# Designing an antibody Fv against a RelE/StbE family toxin

The target is a type II toxin-antitoxin system mRNA interferase toxin of the RelE/StbE family, from Candidatus Collierbacteria.

Target sequence: MEIEYPKRFLKAVRNLPLSEQLLLSQKIEIFKNNPQDPKLKTHQLTGKLKHIHSFSLTHSKRVLFVINDSKYIFIAVGSHDQVYR

Starting Fv, numbered sequentially along each chain: VH: EVQLQESGPSLVKPSQTLSLTCSVTGDSVSSNLRSWIRKFPGNKLEYMGYINKAGSTSYHPSLKSRISITRDTSKNQYYLQLNSVTTEDTATYYCASYLGTVWGAGTTVTVSS VL: DIVLTQSPATLSVTPGDSVSLSCRASQSVLKLLHWYQQKSHESPRLLIKYASQRLSGIPSRFSGSGSGTDFTLSINSVETEDFGMYFCQQSFGDPDTFGGGTKLEIK

Every structure here, and every gain, loss or neutral effect, is a computed estimate rather than a measurement.

## Around the target's E29, K32 and N33

Problem: The starting Fv is the current lead. What does heavy L33N, in CDR-H1, do to it?

Solution: Predicted affinity decreases sharply, and the lead stays. Heavy L33 rests against target N33 and hydrogen-bonds to it through its own backbone. The mutant cannot be placed reliably on the target. Since asparagine retains the backbone groups, the loss probably involves leucine's nonpolar side chain.

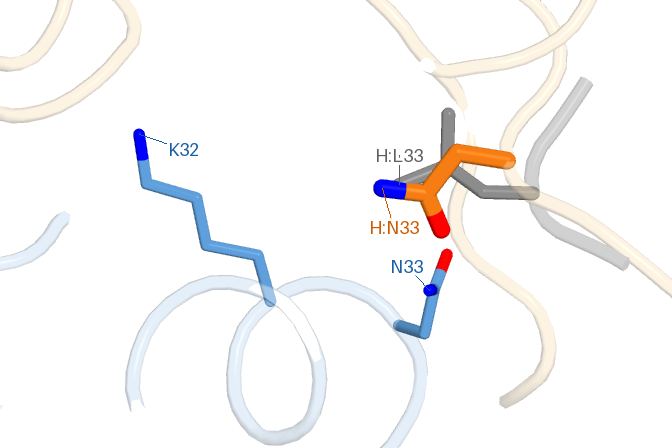
Heavy L33N beside target K32 and N33, with the old side chain gray, the new one orange and target residues blue. Throughout, dashed lines are the polar contacts of just the one model drawn; some don't hold up in repeat predictions, and the text doesn't count them.

Problem: How does heavy N32G fare together with light S91Y?

Solution: The predicted effect is negative, so neither is kept. Heavy position 32 only grazes target N33 either way. Light Y91 keeps the backbone hydrogen bond to target K32 but loses serine's bond to target E29, which now bonds with light Y50. Heavy S56 also releases target M1. The large ring may fit poorly, though the glycine could contribute.

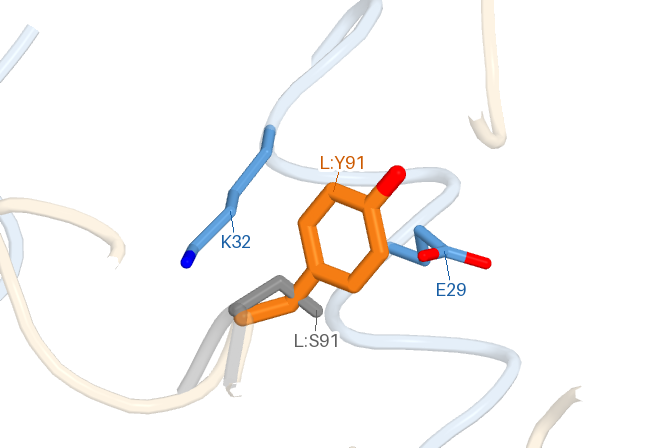
Light S91Y with target E29 and K32.

Problem: What follows from light L32E in CDR-L1?

Solution: It is predicted to be severely damaging and is dropped. Light L32 lies against target S25, I28 and E29, while the mutant yields no dependable complex. A likely reason is that glutamate brings a negative charge beside both nonpolar I28 and acidic E29.

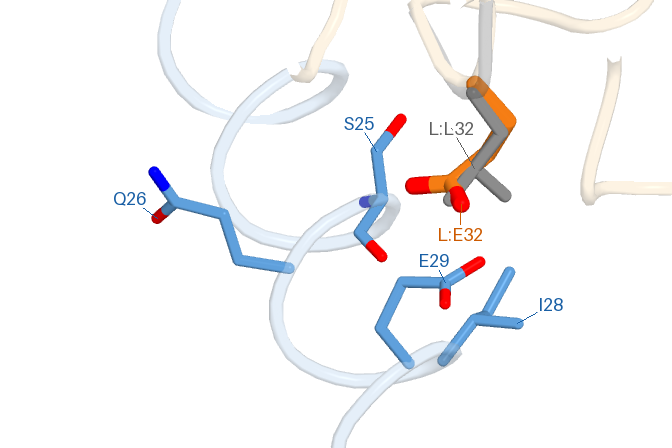
Light L32E, overlaid on the earlier design's pose, with target S25, Q26, I28 and E29.

## The target's N-terminus and helical face

Problem: What is the effect of heavy S58V in CDR-H2?

Solution: Predicted affinity increases, and this mutant becomes the current lead. Serine hardly reaches target M1, whereas valine sits against both M1 and E2. Its branched, nonpolar side chain plausibly suits methionine and the carbon stem of glutamate. Light F92 also gains a backbone hydrogen bond to target K32.

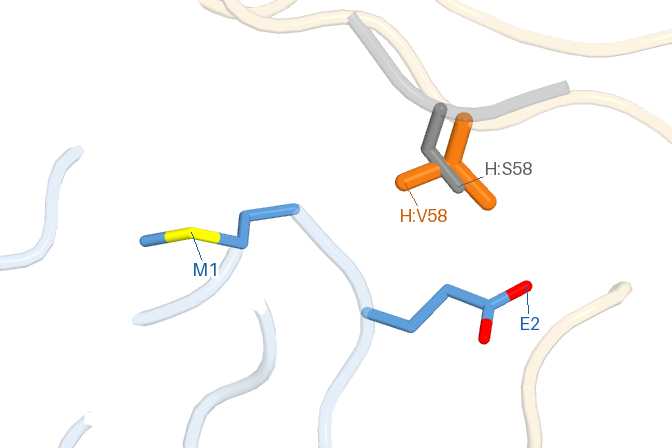
Heavy S58V next to target M1 and E2.

Problem: How does the lead respond to light L32H/D94Y?

Solution: The predicted effect is strongly negative, and the pair is discarded. In the lead, light L32 meets the target helix, while light D94 touches target E2, bonds to the I3 backbone and forms a salt bridge with K32. No reliable arrangement emerges for the mutant. As with L32E, a more polar replacement for leucine may be responsible, but the tyrosine cannot be excluded.

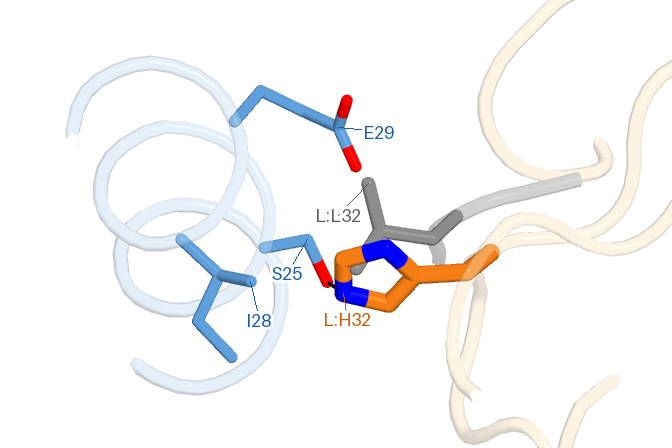
Light L32H among target S25, I28 and E29.

Problem: Light K31Y exchanges a charged chain for an aromatic ring. What happens?

Solution: The substitution is predicted to be advantageous and joins the lead. Tyrosine preserves the contact with target L22 and the backbone hydrogen bond to S25, and also reaches Q21. The broad ring probably covers this helical surface better than flexible lysine. Elsewhere, heavy Y98 loses a hydrogen bond to target E29 and gains contact with N33.

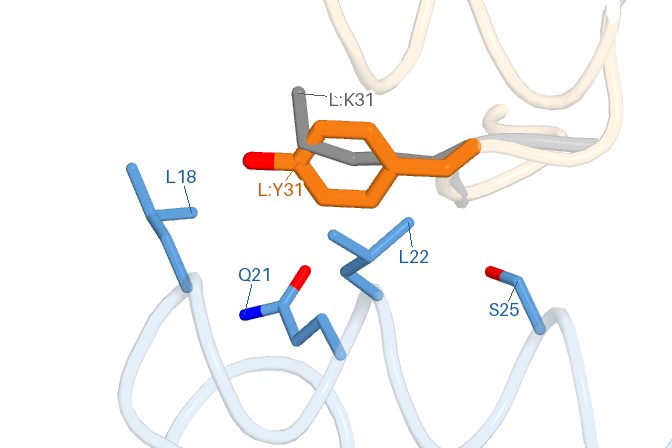
Light K31Y with target L18, Q21, L22 and S25.

Problem: What does light G93F/D94Q do in CDR-L3?

Solution: The predicted effect is positive, and both substitutions are carried forward. Glycine only brushes target K32, but phenylalanine settles against target Y5 and L10. Glutamine keeps the hydrogen bond to the target I3 backbone while giving up the E2 contact and the K32 salt bridge. Heavy Y98 gains bonds to the backbone of target E29 and I30, and light L32 loses touch with target I28. New hydrophobic packing may outweigh the lost charge pair, although neither substitution is tested alone.

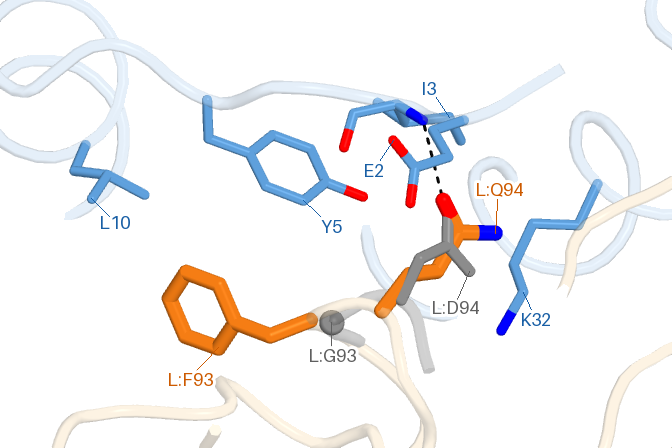
Light G93F/D94Q with target E2, I3, Y5, L10 and K32.

## Where the heavy loops meet CDR-L3

Problem: How does heavy Y50F/T57Y compare with the current lead?

Solution: Predicted affinity is essentially unchanged, so the lead stays. Without its hydroxyl, the ring at heavy position 50 contacts target M1 instead of K32. Heavy position 57 bonds to M1 backbone to backbone, which tyrosine can do as well as threonine. Nearby, heavy S56 trades its M1 hydrogen bond for packing, and heavy V58 loses target E2.

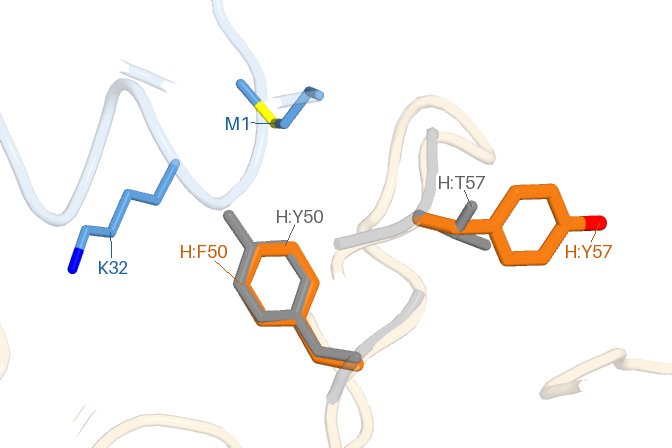
Heavy Y50F/T57Y near target M1 and K32.

Problem: What comes of heavy S56T/Y98H?

Solution: The pair is predicted to be tolerated, without a gain, and is not adopted. Threonine leans on target M1 in place of serine's hydrogen bond. Histidine still contacts target E29 and hydrogen-bonds to it, but lacks tyrosine's bonds to the E29 and I30 backbone and its N33 contact. Gains elsewhere, including light Y31 against target L18, may compensate.

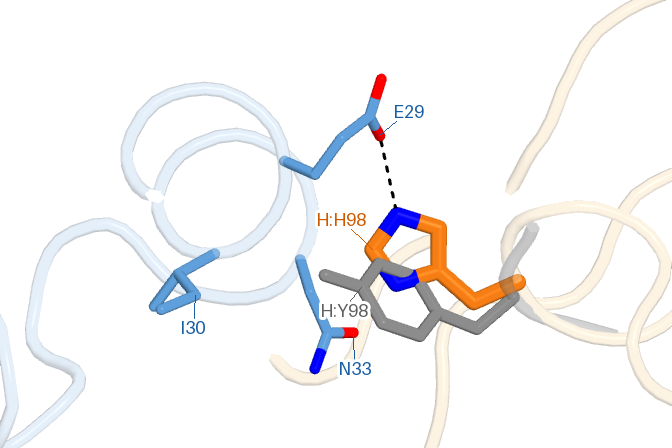
Heavy Y98H with target E29, I30 and N33.

Problem: What does light S91L do on its own?

Solution: Predicted affinity decreases steeply, and serine is retained. Light S91 hydrogen-bonds to target E29 and, through its backbone, to K32. With leucine, the model finds no trustworthy placement. Together with S91Y, this suggests that bulk is unwelcome beside these charged residues, though size cannot be everything, since the tyrosine mutant suffers less.

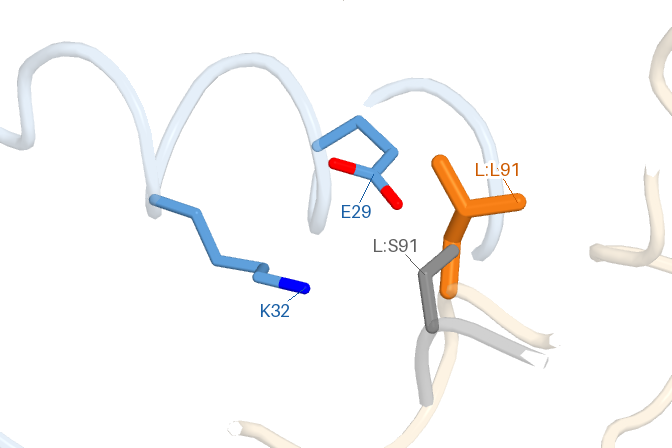
Light S91L, overlaid on the earlier design's pose, with target E29 and K32.

Problem: How does heavy N52H combine with light F93M?

Solution: This mutant is predicted to be damaging and is set aside. Methionine covers target Y5 and L10, as phenylalanine does. Histidine keeps the bond to the target K32 backbone but loses asparagine's contact with target N33, and heavy L33 and K53 lose their hydrogen bonds to that residue too. The contacts point toward histidine disturbing this cluster, without isolating it as the cause.

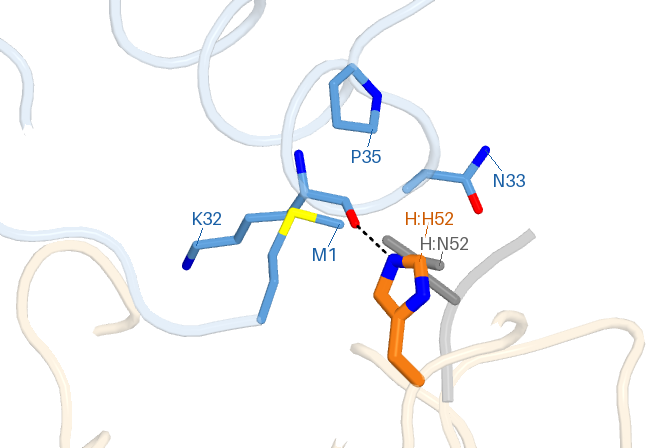
Heavy N52H with target M1, K32, N33 and P35.

## CDR-H3 and the light-chain loops

Problem: What is the result of heavy L99N with light L30R?

Solution: Predicted affinity decreases, leaving the lead in place. Light L30 nestles against target V13 and L24, whereas arginine only skims the area, as might be expected of a charge facing a nonpolar patch. Heavy N99 largely gives up leucine's contact with target E29, and heavy Y98 loses its bonds to the target backbone. A new salt bridge from light K49 to target E29 apparently does not make up for this. Either substitution could carry the cost.

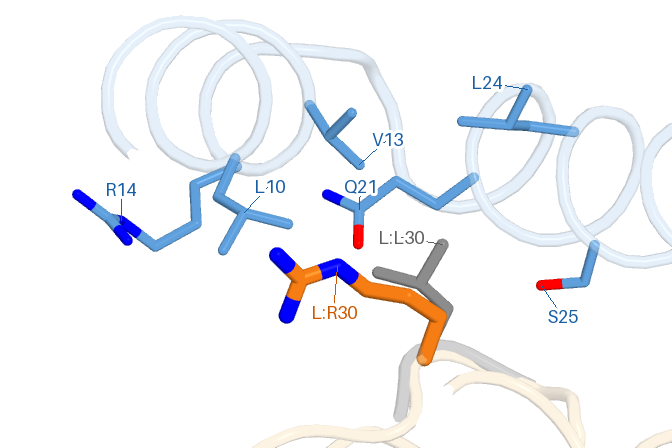
Light L30R with target L10, V13, R14, Q21, L24 and S25.

Problem: How does light F93Q/D96S perform?

Solution: It is predicted to be highly damaging and is rejected. Glutamine leaves target Y5 and L10 and meets target H51 instead. Serine has no lasting contact to replace the salt bridge between light D96 and target K32, and light Q94 loses its bond to target I3. Removing a hydrophobic anchor and a charge pair together probably unsettles CDR-L3, with the share of each unknown.

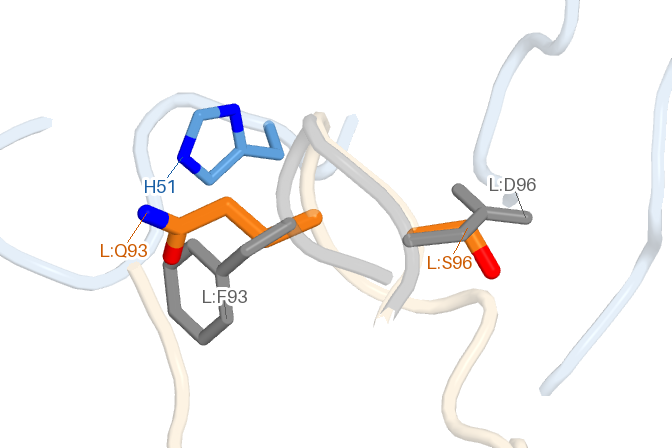
Light F93Q/D96S near target H51, with the old binder overlaid on the new pose.

Problem: Heavy N32Y/L99F introduces two aromatic rings. What is the effect?

Solution: The predicted effect is neutral, and the lead is unchanged. Tyrosine, like asparagine, remains at the fringe of target N33. Phenylalanine extends leucine's contact with target E29 to K32 and N33, and light K49 pairs with E29. The contacts do not explain why these additions bring no benefit.

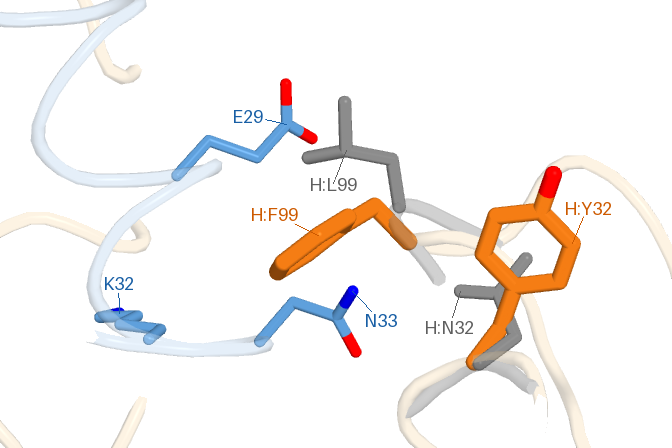
Heavy N32Y/L99F beside target E29, K32 and N33.

Problem: What happens with heavy L99A and light L30M?

Solution: Predicted affinity holds about level, and neither is carried forward. Alanine falls short of target E29, while methionine keeps target V13 and L24 and adds Q21. Unlike arginine, methionine preserves the nonpolar character of light position 30. Heavy L99 may matter little, or its loss may be offset by the light chain.

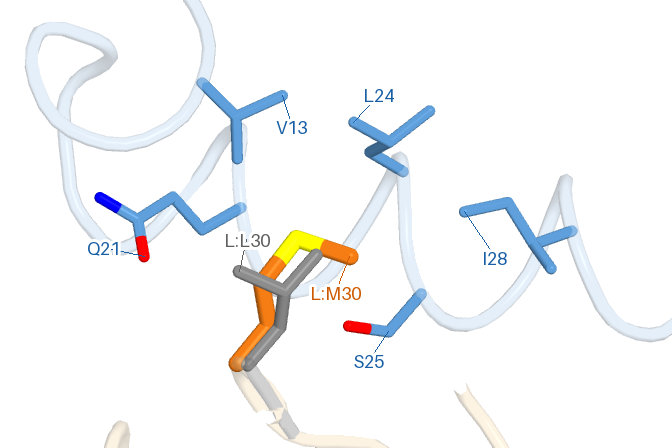
Light L30M with target V13, Q21, L24, S25 and I28.

## CDR-H2 and CDR-L3

Problem: What does heavy K53G/S56D do to the current lead?

Solution: The predicted effect is large and negative, so the pair is dropped. Heavy K53 lies against target N33 and N34 and shares a backbone bond with N33, while heavy S56 bonds to the target M1 backbone. Neither replacement holds a contact. The Fv changes position, and heavy T57 and Y98 lose bonds to target M1 and E29, respectively. Glycine's flexibility, aspartate's charge or both may dislodge the loop.

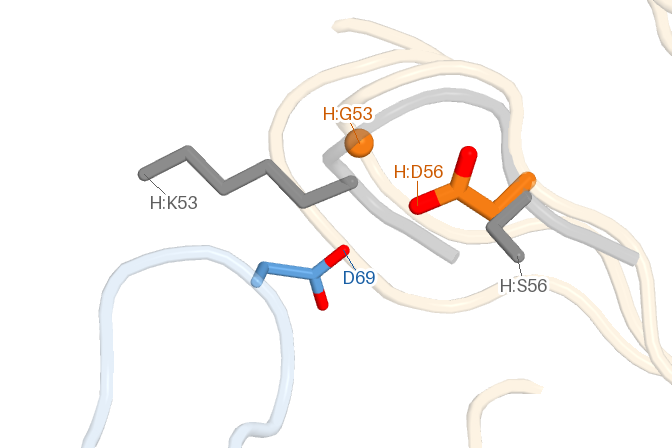
Heavy K53G/S56D and target D69, with the old binder overlaid on the new pose.

Problem: Light S91G removes a side chain altogether. How does it fare?

Solution: It is predicted to be tolerated, with about the same affinity, and the lead keeps serine. The hydrogen bond to target E29 disappears, but the backbone bond to K32 survives, and light L32 regains target I28. The hydroxyl therefore seems dispensable, which supports crowding as the difficulty with leucine and tyrosine.

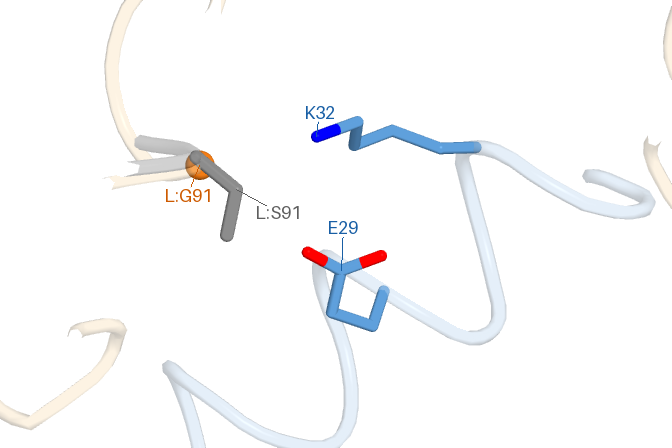
Light S91G beside target E29 and K32.

Problem: What follows from heavy N52Q together with light F92W?

Solution: Predicted affinity decreases greatly, and the lead stands. Tryptophan retains the backbone bond to target Y5 and the contacts with Y5, L10 and I28, adding F9 and L24. Glutamine bonds to the backbone of target M1 as well as K32, but leaves N33. Meanwhile, heavy K53 loses its packing against target N33, heavy T57 its bond to target M1, and heavy Y98 its bond to target I30. Either larger residue may make its new contacts at the expense of the overall fit.

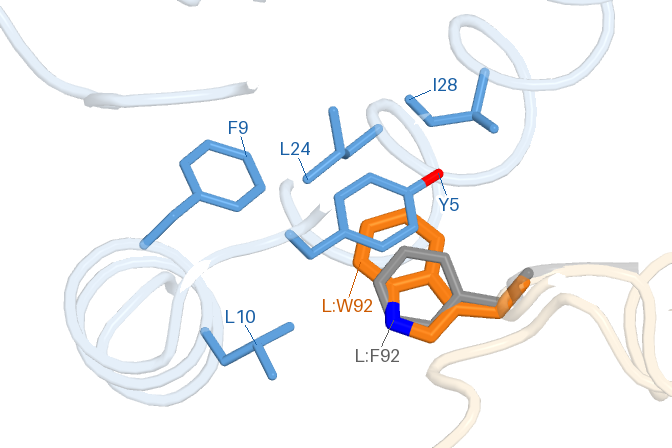
Light F92W among target Y5, F9, L10, L24 and I28.

## The whole interface

The best design carries heavy S58V and light K31Y/G93F/D94Q. Its predicted affinity is far higher than that of the starting Fv, and its interface is modelled with confidence.

Final sequence: VH: EVQLQESGPSLVKPSQTLSLTCSVTGDSVSSNLRSWIRKFPGNKLEYMGYINKAGSTVYHPSLKSRISITRDTSKNQYYLQLNSVTTEDTATYYCASYLGTVWGAGTTVTVSS VL: DIVLTQSPATLSVTPGDSVSLSCRASQSVLYLLHWYQQKSHESPRLLIKYASQRLSGIPSRFSGSGSGTDFTLSINSVETEDFGMYFCQQSFFQPDTFGGGTKLEIK

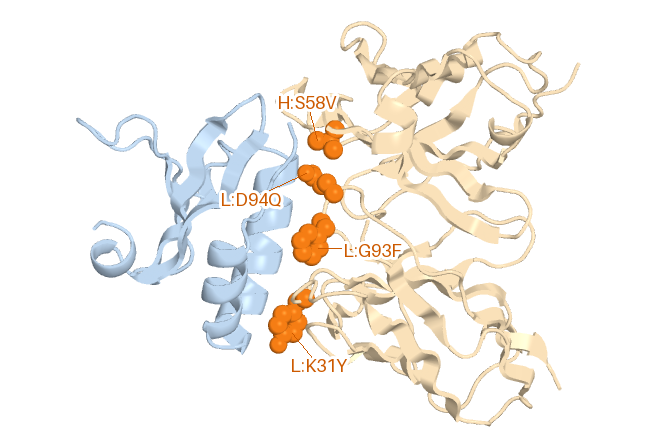
The final complex, with the target pale blue, the binder pale orange and side chains that differ from the start as orange spheres.

The predictions favor nonpolar and aromatic light-chain residues over the target's helical face. That means leucine or perhaps methionine at light 30 for target V13 and L24, tyrosine at light 31 for target Q21 and L22, and leucine at light 32 for target S25 and E29. Phenylalanines at light 92 and 93 cover target Y5 and L10, while valine at heavy 58 suits target M1 and E2.

Around target K32 and N33, the favored arrangement keeps heavy L33, N52 and K53, an acidic residue at light 96 and a small one at light 91. Heavy S56, T57 and Y98 and light Q94 supply hydrogen bonds to the target backbone. Heavy positions 32, 50, 56, 57, 98 and 99 accept some alternatives in paired mutants, without a predicted gain.

The predictions argue against charged or polar replacements for heavy L33 and light L32, and against bulk at light 91. On the less certain evidence of paired substitutions, they also discourage arginine at light 30, larger residues at heavy 52, and changes that strip CDR-H2 or CDR-L3 of their anchors. Added contacts appear to help only when the existing fit across both chains is largely preserved.